Designing a minibinder for a RodZ-like domain

The target is the cytoskeleton protein RodZ-like C-terminal domain-containing protein from unclassified Candidatus Rokubacteria.

Target sequence: MAAVTSPYHLVARVSEPTWIRVRTEDGRLSEETIPAGQVREWVSNGPFVLTIGNAGGVSFELNGRVLPALGPSGAVISRLVLPPQQ

Starting binder: NNNISIEEFEDIMFEKVGRVAKANGVSVQGFFKLLPVVSKIIRQIEKIKSKKKVRKIIRKILKIISKIKDAKELMKALKRILKELEELNAQ

Backbone model:
Amino acid sequence: MAAVTSPYHLVARVSEPTWIRVRTEDGRLSEETIPAGQVREWVSNGPFVLTIGNAGGVSFELNGRVLPALGPSGAVISRLVLPPQQ
Amino acid sequence: NNNISIEEFEDIMFEKVGRVAKANGVSVQGFFKLLPVVSKIIRQIEKIKSKKKVRKIIRKILKIISKIKDAKELMKALKRILKELEELNAQ
């Protein structure tokens, strides 16, 4: 096998109830309102497209790296691409 | 009369829901009830094969919701839109 490109591993750690919609590059769609204190994970061979109903209520890691805060509590973020594209 | 893509429509819908919820003082919890309905509407539109029909439906929906500033009215309108789309796709 040629050099294996690692799949992207996205982890969401929820501190306030947060609705999260995740679309993977292959077209799969995951939607859930996640209670505070819960963790969710997704794996993809390409970028994720996220919609987040409460940006301040969630912290993301991508491939083990904690991402900067996305916004304040109550902020809606639509179609956020992770990892960021050019 | 615009040619709005489904992706642009999705962005507009989620932004509108967020703005109405904020303007109405709706808690984060109450606001989350609106988001799944919007998502279901988008999924119903994605099932429609005719691009002309999709464009017409998107335009009608945006016209309906553009005037709504009350969160309860928005929920009622979104649920009605969803029901009509579900009936359309169920034949």

Nothing here is measured: every structure and every effect on binding is a model's prediction.

1. The starting binder is our first reference. Its F14 touches target W19 and T51, its F32 lies against target P17, T18, W19, T33, G53 and N54, and its S39 touches W19 and hydrogen-bonds to target R21 and E31. Which way does F14→H + F32→H + S39→A shift affinity? Prediction: downward. The variant has no reliable modelled placement. More polar rings and a missing hydroxyl could each contribute.

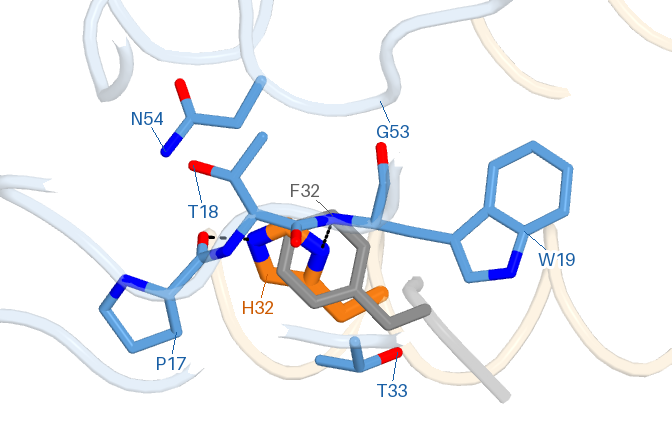
F32→H near target P17, T18, W19, T33, G53 and N54, with the old side chain gray, the new one orange and target residues blue. In every panel, a dashed line is a polar contact in that particular model; the text follows the consensus of the predictions, so the two can differ.

2. Binder D11 hydrogen-bonds to target S78 and forms a salt bridge with target R79, while binder F32 and L35 both touch target W19. Does D11→N + F32→T + L35→D disrupt association? Prediction: yes, association is disrupted. The model cannot settle on a complex. Placing a charged aspartate against tryptophan is one plausible cost among several.

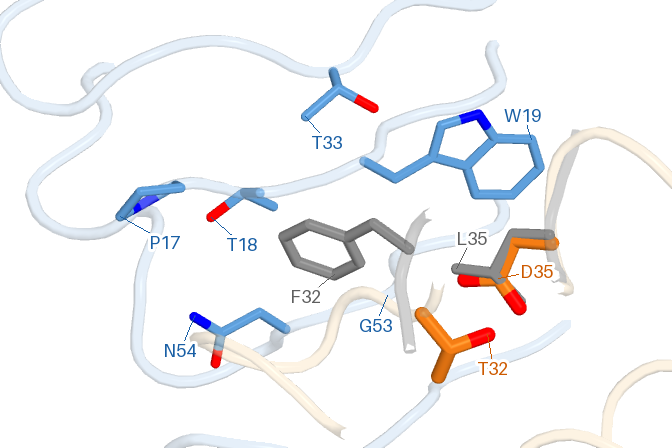
F32→T + L35→D, overlaid on the reference pose, with target P17, T18, W19, T33, G53 and N54.

3. Binder E10 and E46 form salt bridges with target R21 and R23 respectively, and binder S39 hydrogen-bonds to target R21 and E31. Is E10→Y + S39→Y + E46→Y favourable for binding? Prediction: no, unfavourable. The binding geometry becomes uncertain. Tyrosines cannot replace the negative charges, and one may crowd the serine's site.

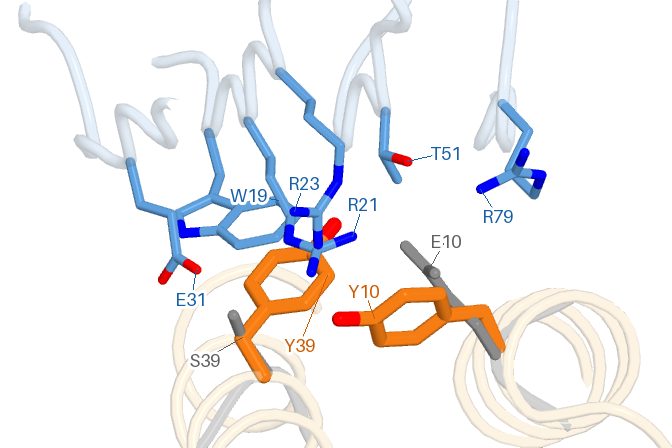
S39→Y + E10→Y, overlaid on the reference pose, with target W19, R21, R23, E31, T51 and R79.

4. Binder D11 engages target S78 and R79, binder F14 touches target W19 and T51, and binder R43 lies against target L29 while pairing with target E31. How does D11→N + F14→K + R43→G compare with the reference? Prediction: binding is likely impaired. No convincing arrangement emerges. Charged partners and an aromatic ring disappear together, so the blame cannot be divided.

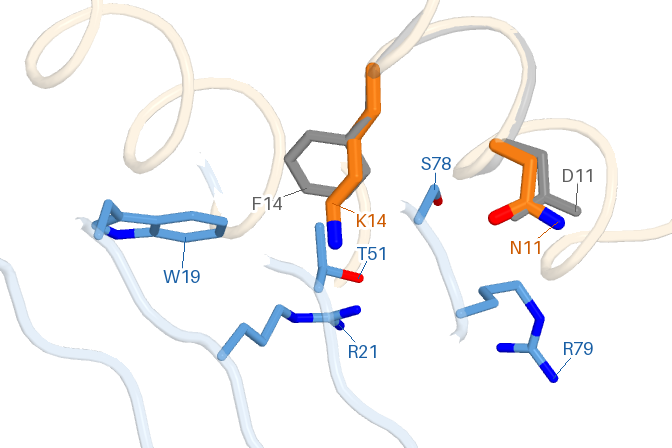
F14→K + D11→N, overlaid on the reference pose, with target W19, R21, T51, S78 and R79.

5. Binder E7, on the first helix, rests against target R79. Does E7→D make a better or a worse binder? Prediction: neither; it stays comparable. D7 keeps the contact and adds a salt bridge to R79, perhaps too exposed to water to count for much. The reference keeps E7.

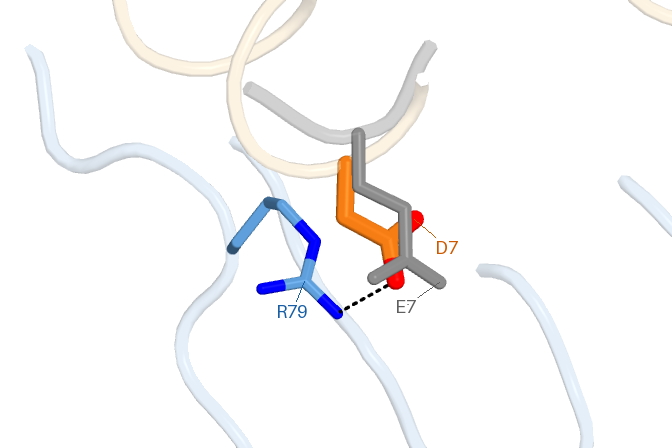
E7→D beside target R79.

6. On the binder's second helix, V28 grazes target P17, while L34 and Q44 make no consistent contact with the target. In which direction does V28→L + L34→M + Q44→E move affinity? Prediction: upward. L28 reaches target N54, while M34 and E44 stay out of contact. Leucine's longer reach may help, but none of the changes is tested alone. All three enter the reference.

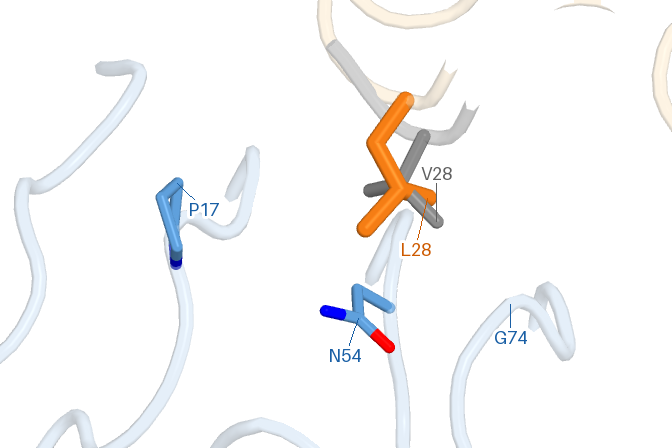
V28→L with target P17, N54 and G74.

7. Binder F31 sits against G53 and V76, both in target loops. Does F31→W interfere with association? Prediction: yes, association is weakened. The model no longer places the binder with confidence, which suggests that the larger ring does not fit against these loops.

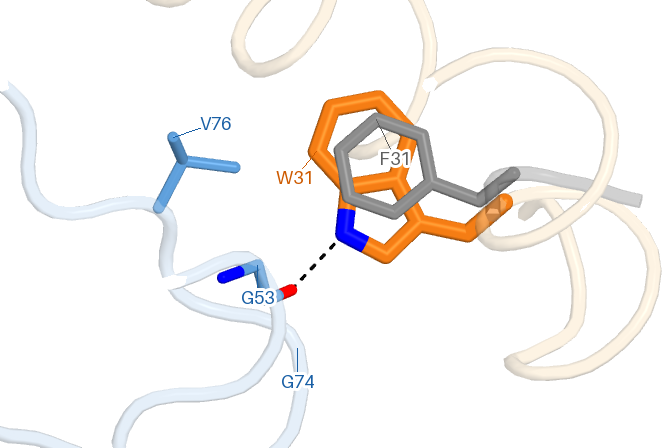
F31→W with target G53, G74 and V76.

8. Binder E7 touches target R79 and makes a backbone hydrogen bond with it. Binder D11 engages target S78 and R79, and binder R43 engages target L29 and E31. Would E7→Q + D11→L + R43→P be favourable? Prediction: no, strongly unfavourable. No dependable bound structure is found. The lost charges may matter, as may a proline that tends to bend helices.

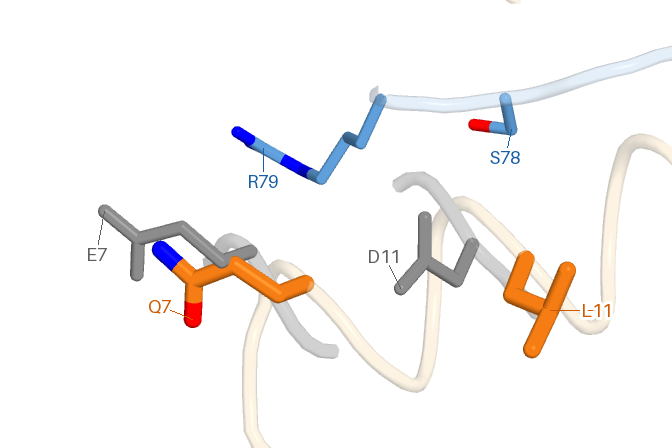
D11→L + E7→Q with target S78 and R79.

9. Binder P36, within the second helix, presses against target W19. What is the expected outcome of P36→A? Prediction: binding is likely improved relative to the reference. A36 only brushes W19, so the gain comes with less contact. Alanine may leave the tryptophan more room while also suiting the helix better. A36 is carried forward.

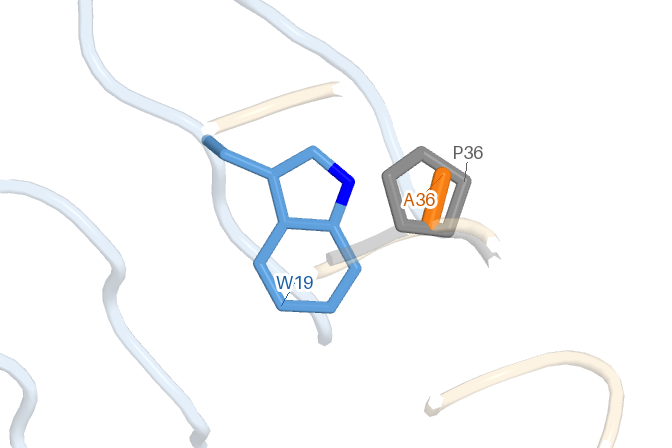
P36→A beside target W19.

10. Binder E46 forms a salt bridge with R23 on a target strand. Is the binder better or worse with E46→R? Prediction: much worse. R46 touches R23 but brings its positive charge close to both that arginine and target R21, probably turning attraction into repulsion. Binder E10 also loses its contact with target R79.

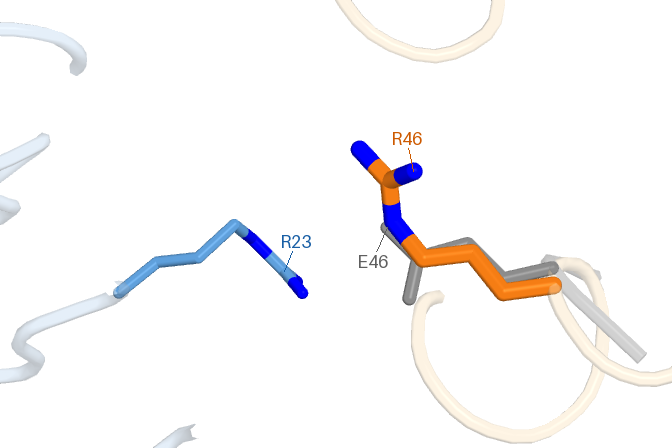
E46→R beside target R23.

11. Binder L35 nestles against target W19 and G53. Which way does L35→F push affinity? Prediction: sharply downward. F35 keeps those neighbours and also reaches target V76, but binder F14 loses contact with target S78. The rigid ring may wedge the surfaces apart, at a cost the extra contact cannot repay.

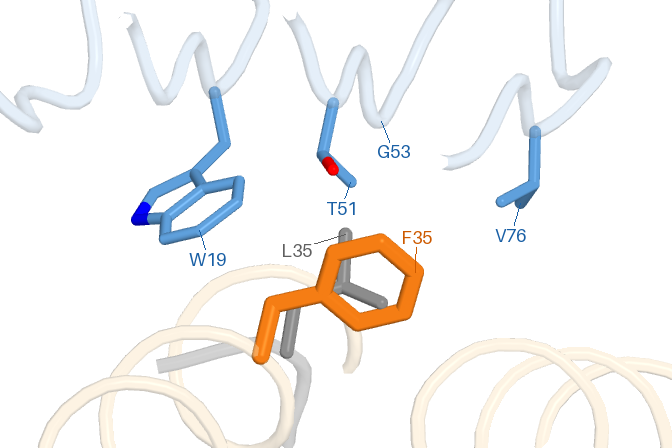
L35→F with target W19, T51, G53 and V76.

12. Binder F32 spans target P17, T18, W19, T33, G53 and N54, while binder E44 and the third helix's K60 have no lasting target contact. Does F32→N + E44→Q + K60→A disrupt association? Prediction: yes, severely. N32 hydrogen-bonds to the W19 backbone but touches only W19 and G53; Q44 and A60 remain off the interface. Binder E7 and E10 gain salt bridges to target R79, although E10 no longer lies against it, and binder D11 and F14 lose their links to target S78. Losing the ring's broad coverage is the likeliest cause, though it is not isolated.

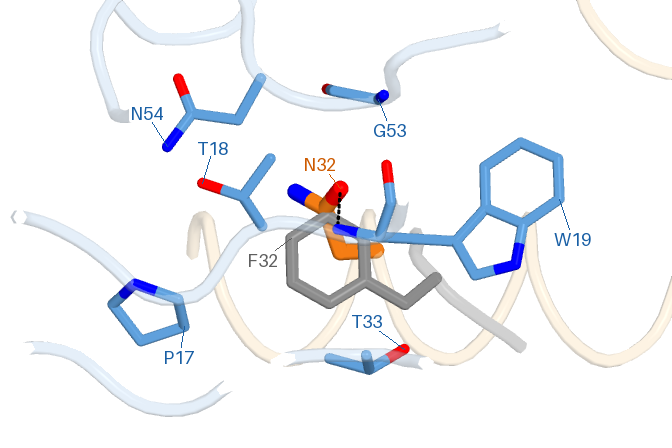
F32→N with target P17, T18, W19, T33, G53 and N54.

13. Binder L35 contacts target W19 and G53. Is L35→I a favourable change? Prediction: no, unfavourable. I35 keeps W19 but misses G53. Binder D11 and F14 lose their links to target S78, and binder E10 trades close packing with target R79 for a salt bridge. Isoleucine matches leucine in size but branches nearer the backbone, so shape appears to matter here.

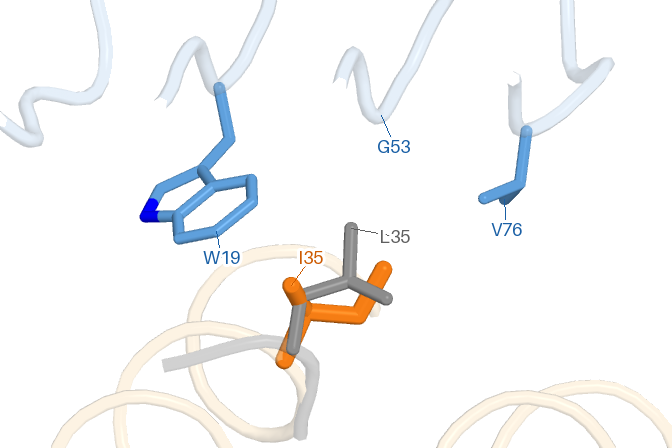
L35→I with target W19, G53 and V76.

14. Binder A36 lightly touches target W19. How should A36→V fare against the reference? Prediction: binding is likely to be greatly impaired. V36 presses on W19, as proline did. With both ranking below alanine, this position seems to have little room, and valine's poor fit to helices may add to the cost.

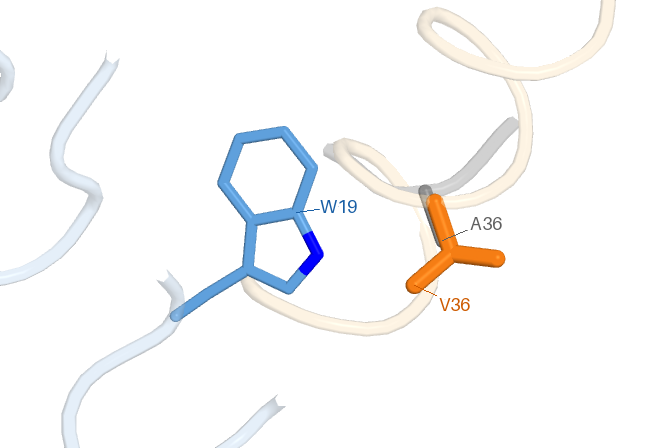
A36→V beside target W19.

15. Binder E46 pairs with target R23. Does E46→D give a better or a worse binder? Prediction: a far worse one. D46 keeps the charge but makes no stable target contact. Being one carbon shorter, it apparently cannot reach R23, so this site seems to need length as well as negative charge.

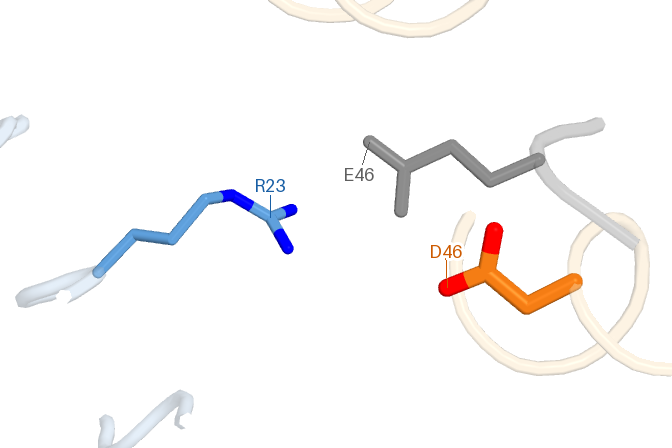
E46→D beside target R23.

16. Binder F31 touches target G53 and V76. Where does F31→L take affinity? Prediction: strongly upward. L31 keeps V76 and gives up G53. Binder F14 gains contact with target R21, binder L28 regains target N54, and the salt bridge to target R79 passes from binder D11 to E10. Given tryptophan's result, a smaller side chain probably lets the helices settle more comfortably. This variant becomes the reference.

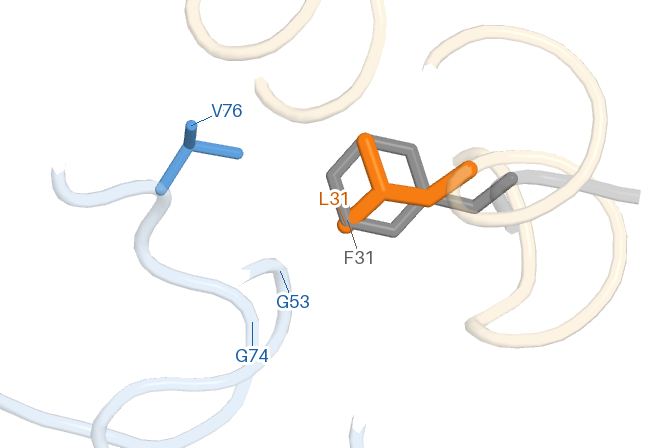
F31→L with target G53, G74 and V76.

The best design overall carries V28→L + F31→L + L34→M + P36→A + Q44→E and is predicted to bind far better than the starting binder, with a confidently modelled interface.

Final binder: NNNISIEEFEDIMFEKVGRVAKANGVSLQGLFKMLAVVSKIIREIEKIKSKKKVRKIIRKILKIISKIKDAKELMKALKRILKELEELNAQ

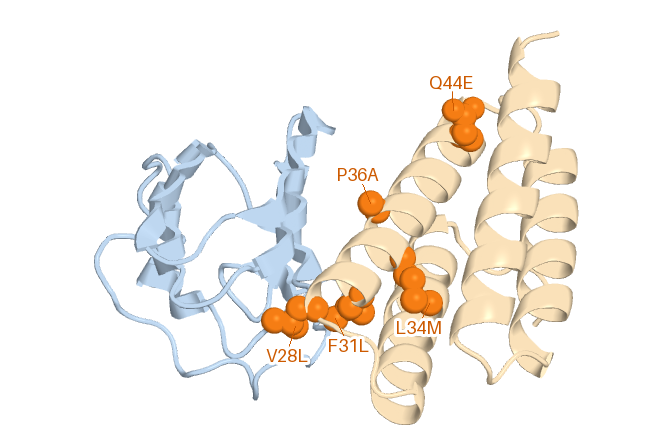
The final complex, with the target pale blue, the binder pale orange and side chains that differ from the start as orange spheres.

What does this target want? The predictions favor a closely fitted hydrophobic centre around its W19: binder F14 and F32 as aromatic contacts, leucine at 35 and a small alanine at 36. Beside them, binder L31 suits target V76 and binder L28 reaches target N54. Support for F14, F32 and L28 comes only from contacts and combined changes.

Around that centre, the predictions favor acidic side chains facing the target's arginines. The clearest case is a full-length glutamate at binder 46 for target R23. In the final model, binder E10 pairs with target R21 and R79, D11 hydrogen-bonds to target S78, S39 to target R21 and E31, and R43 pairs with E31, though none of these is tested alone. Binder position 7 accepts either acid.

The predictions argue against tryptophan at binder 31, phenylalanine or isoleucine at 35, proline or valine at 36, and arginine or aspartate at 46. On this surface, a good fit appears to count for more than added contact.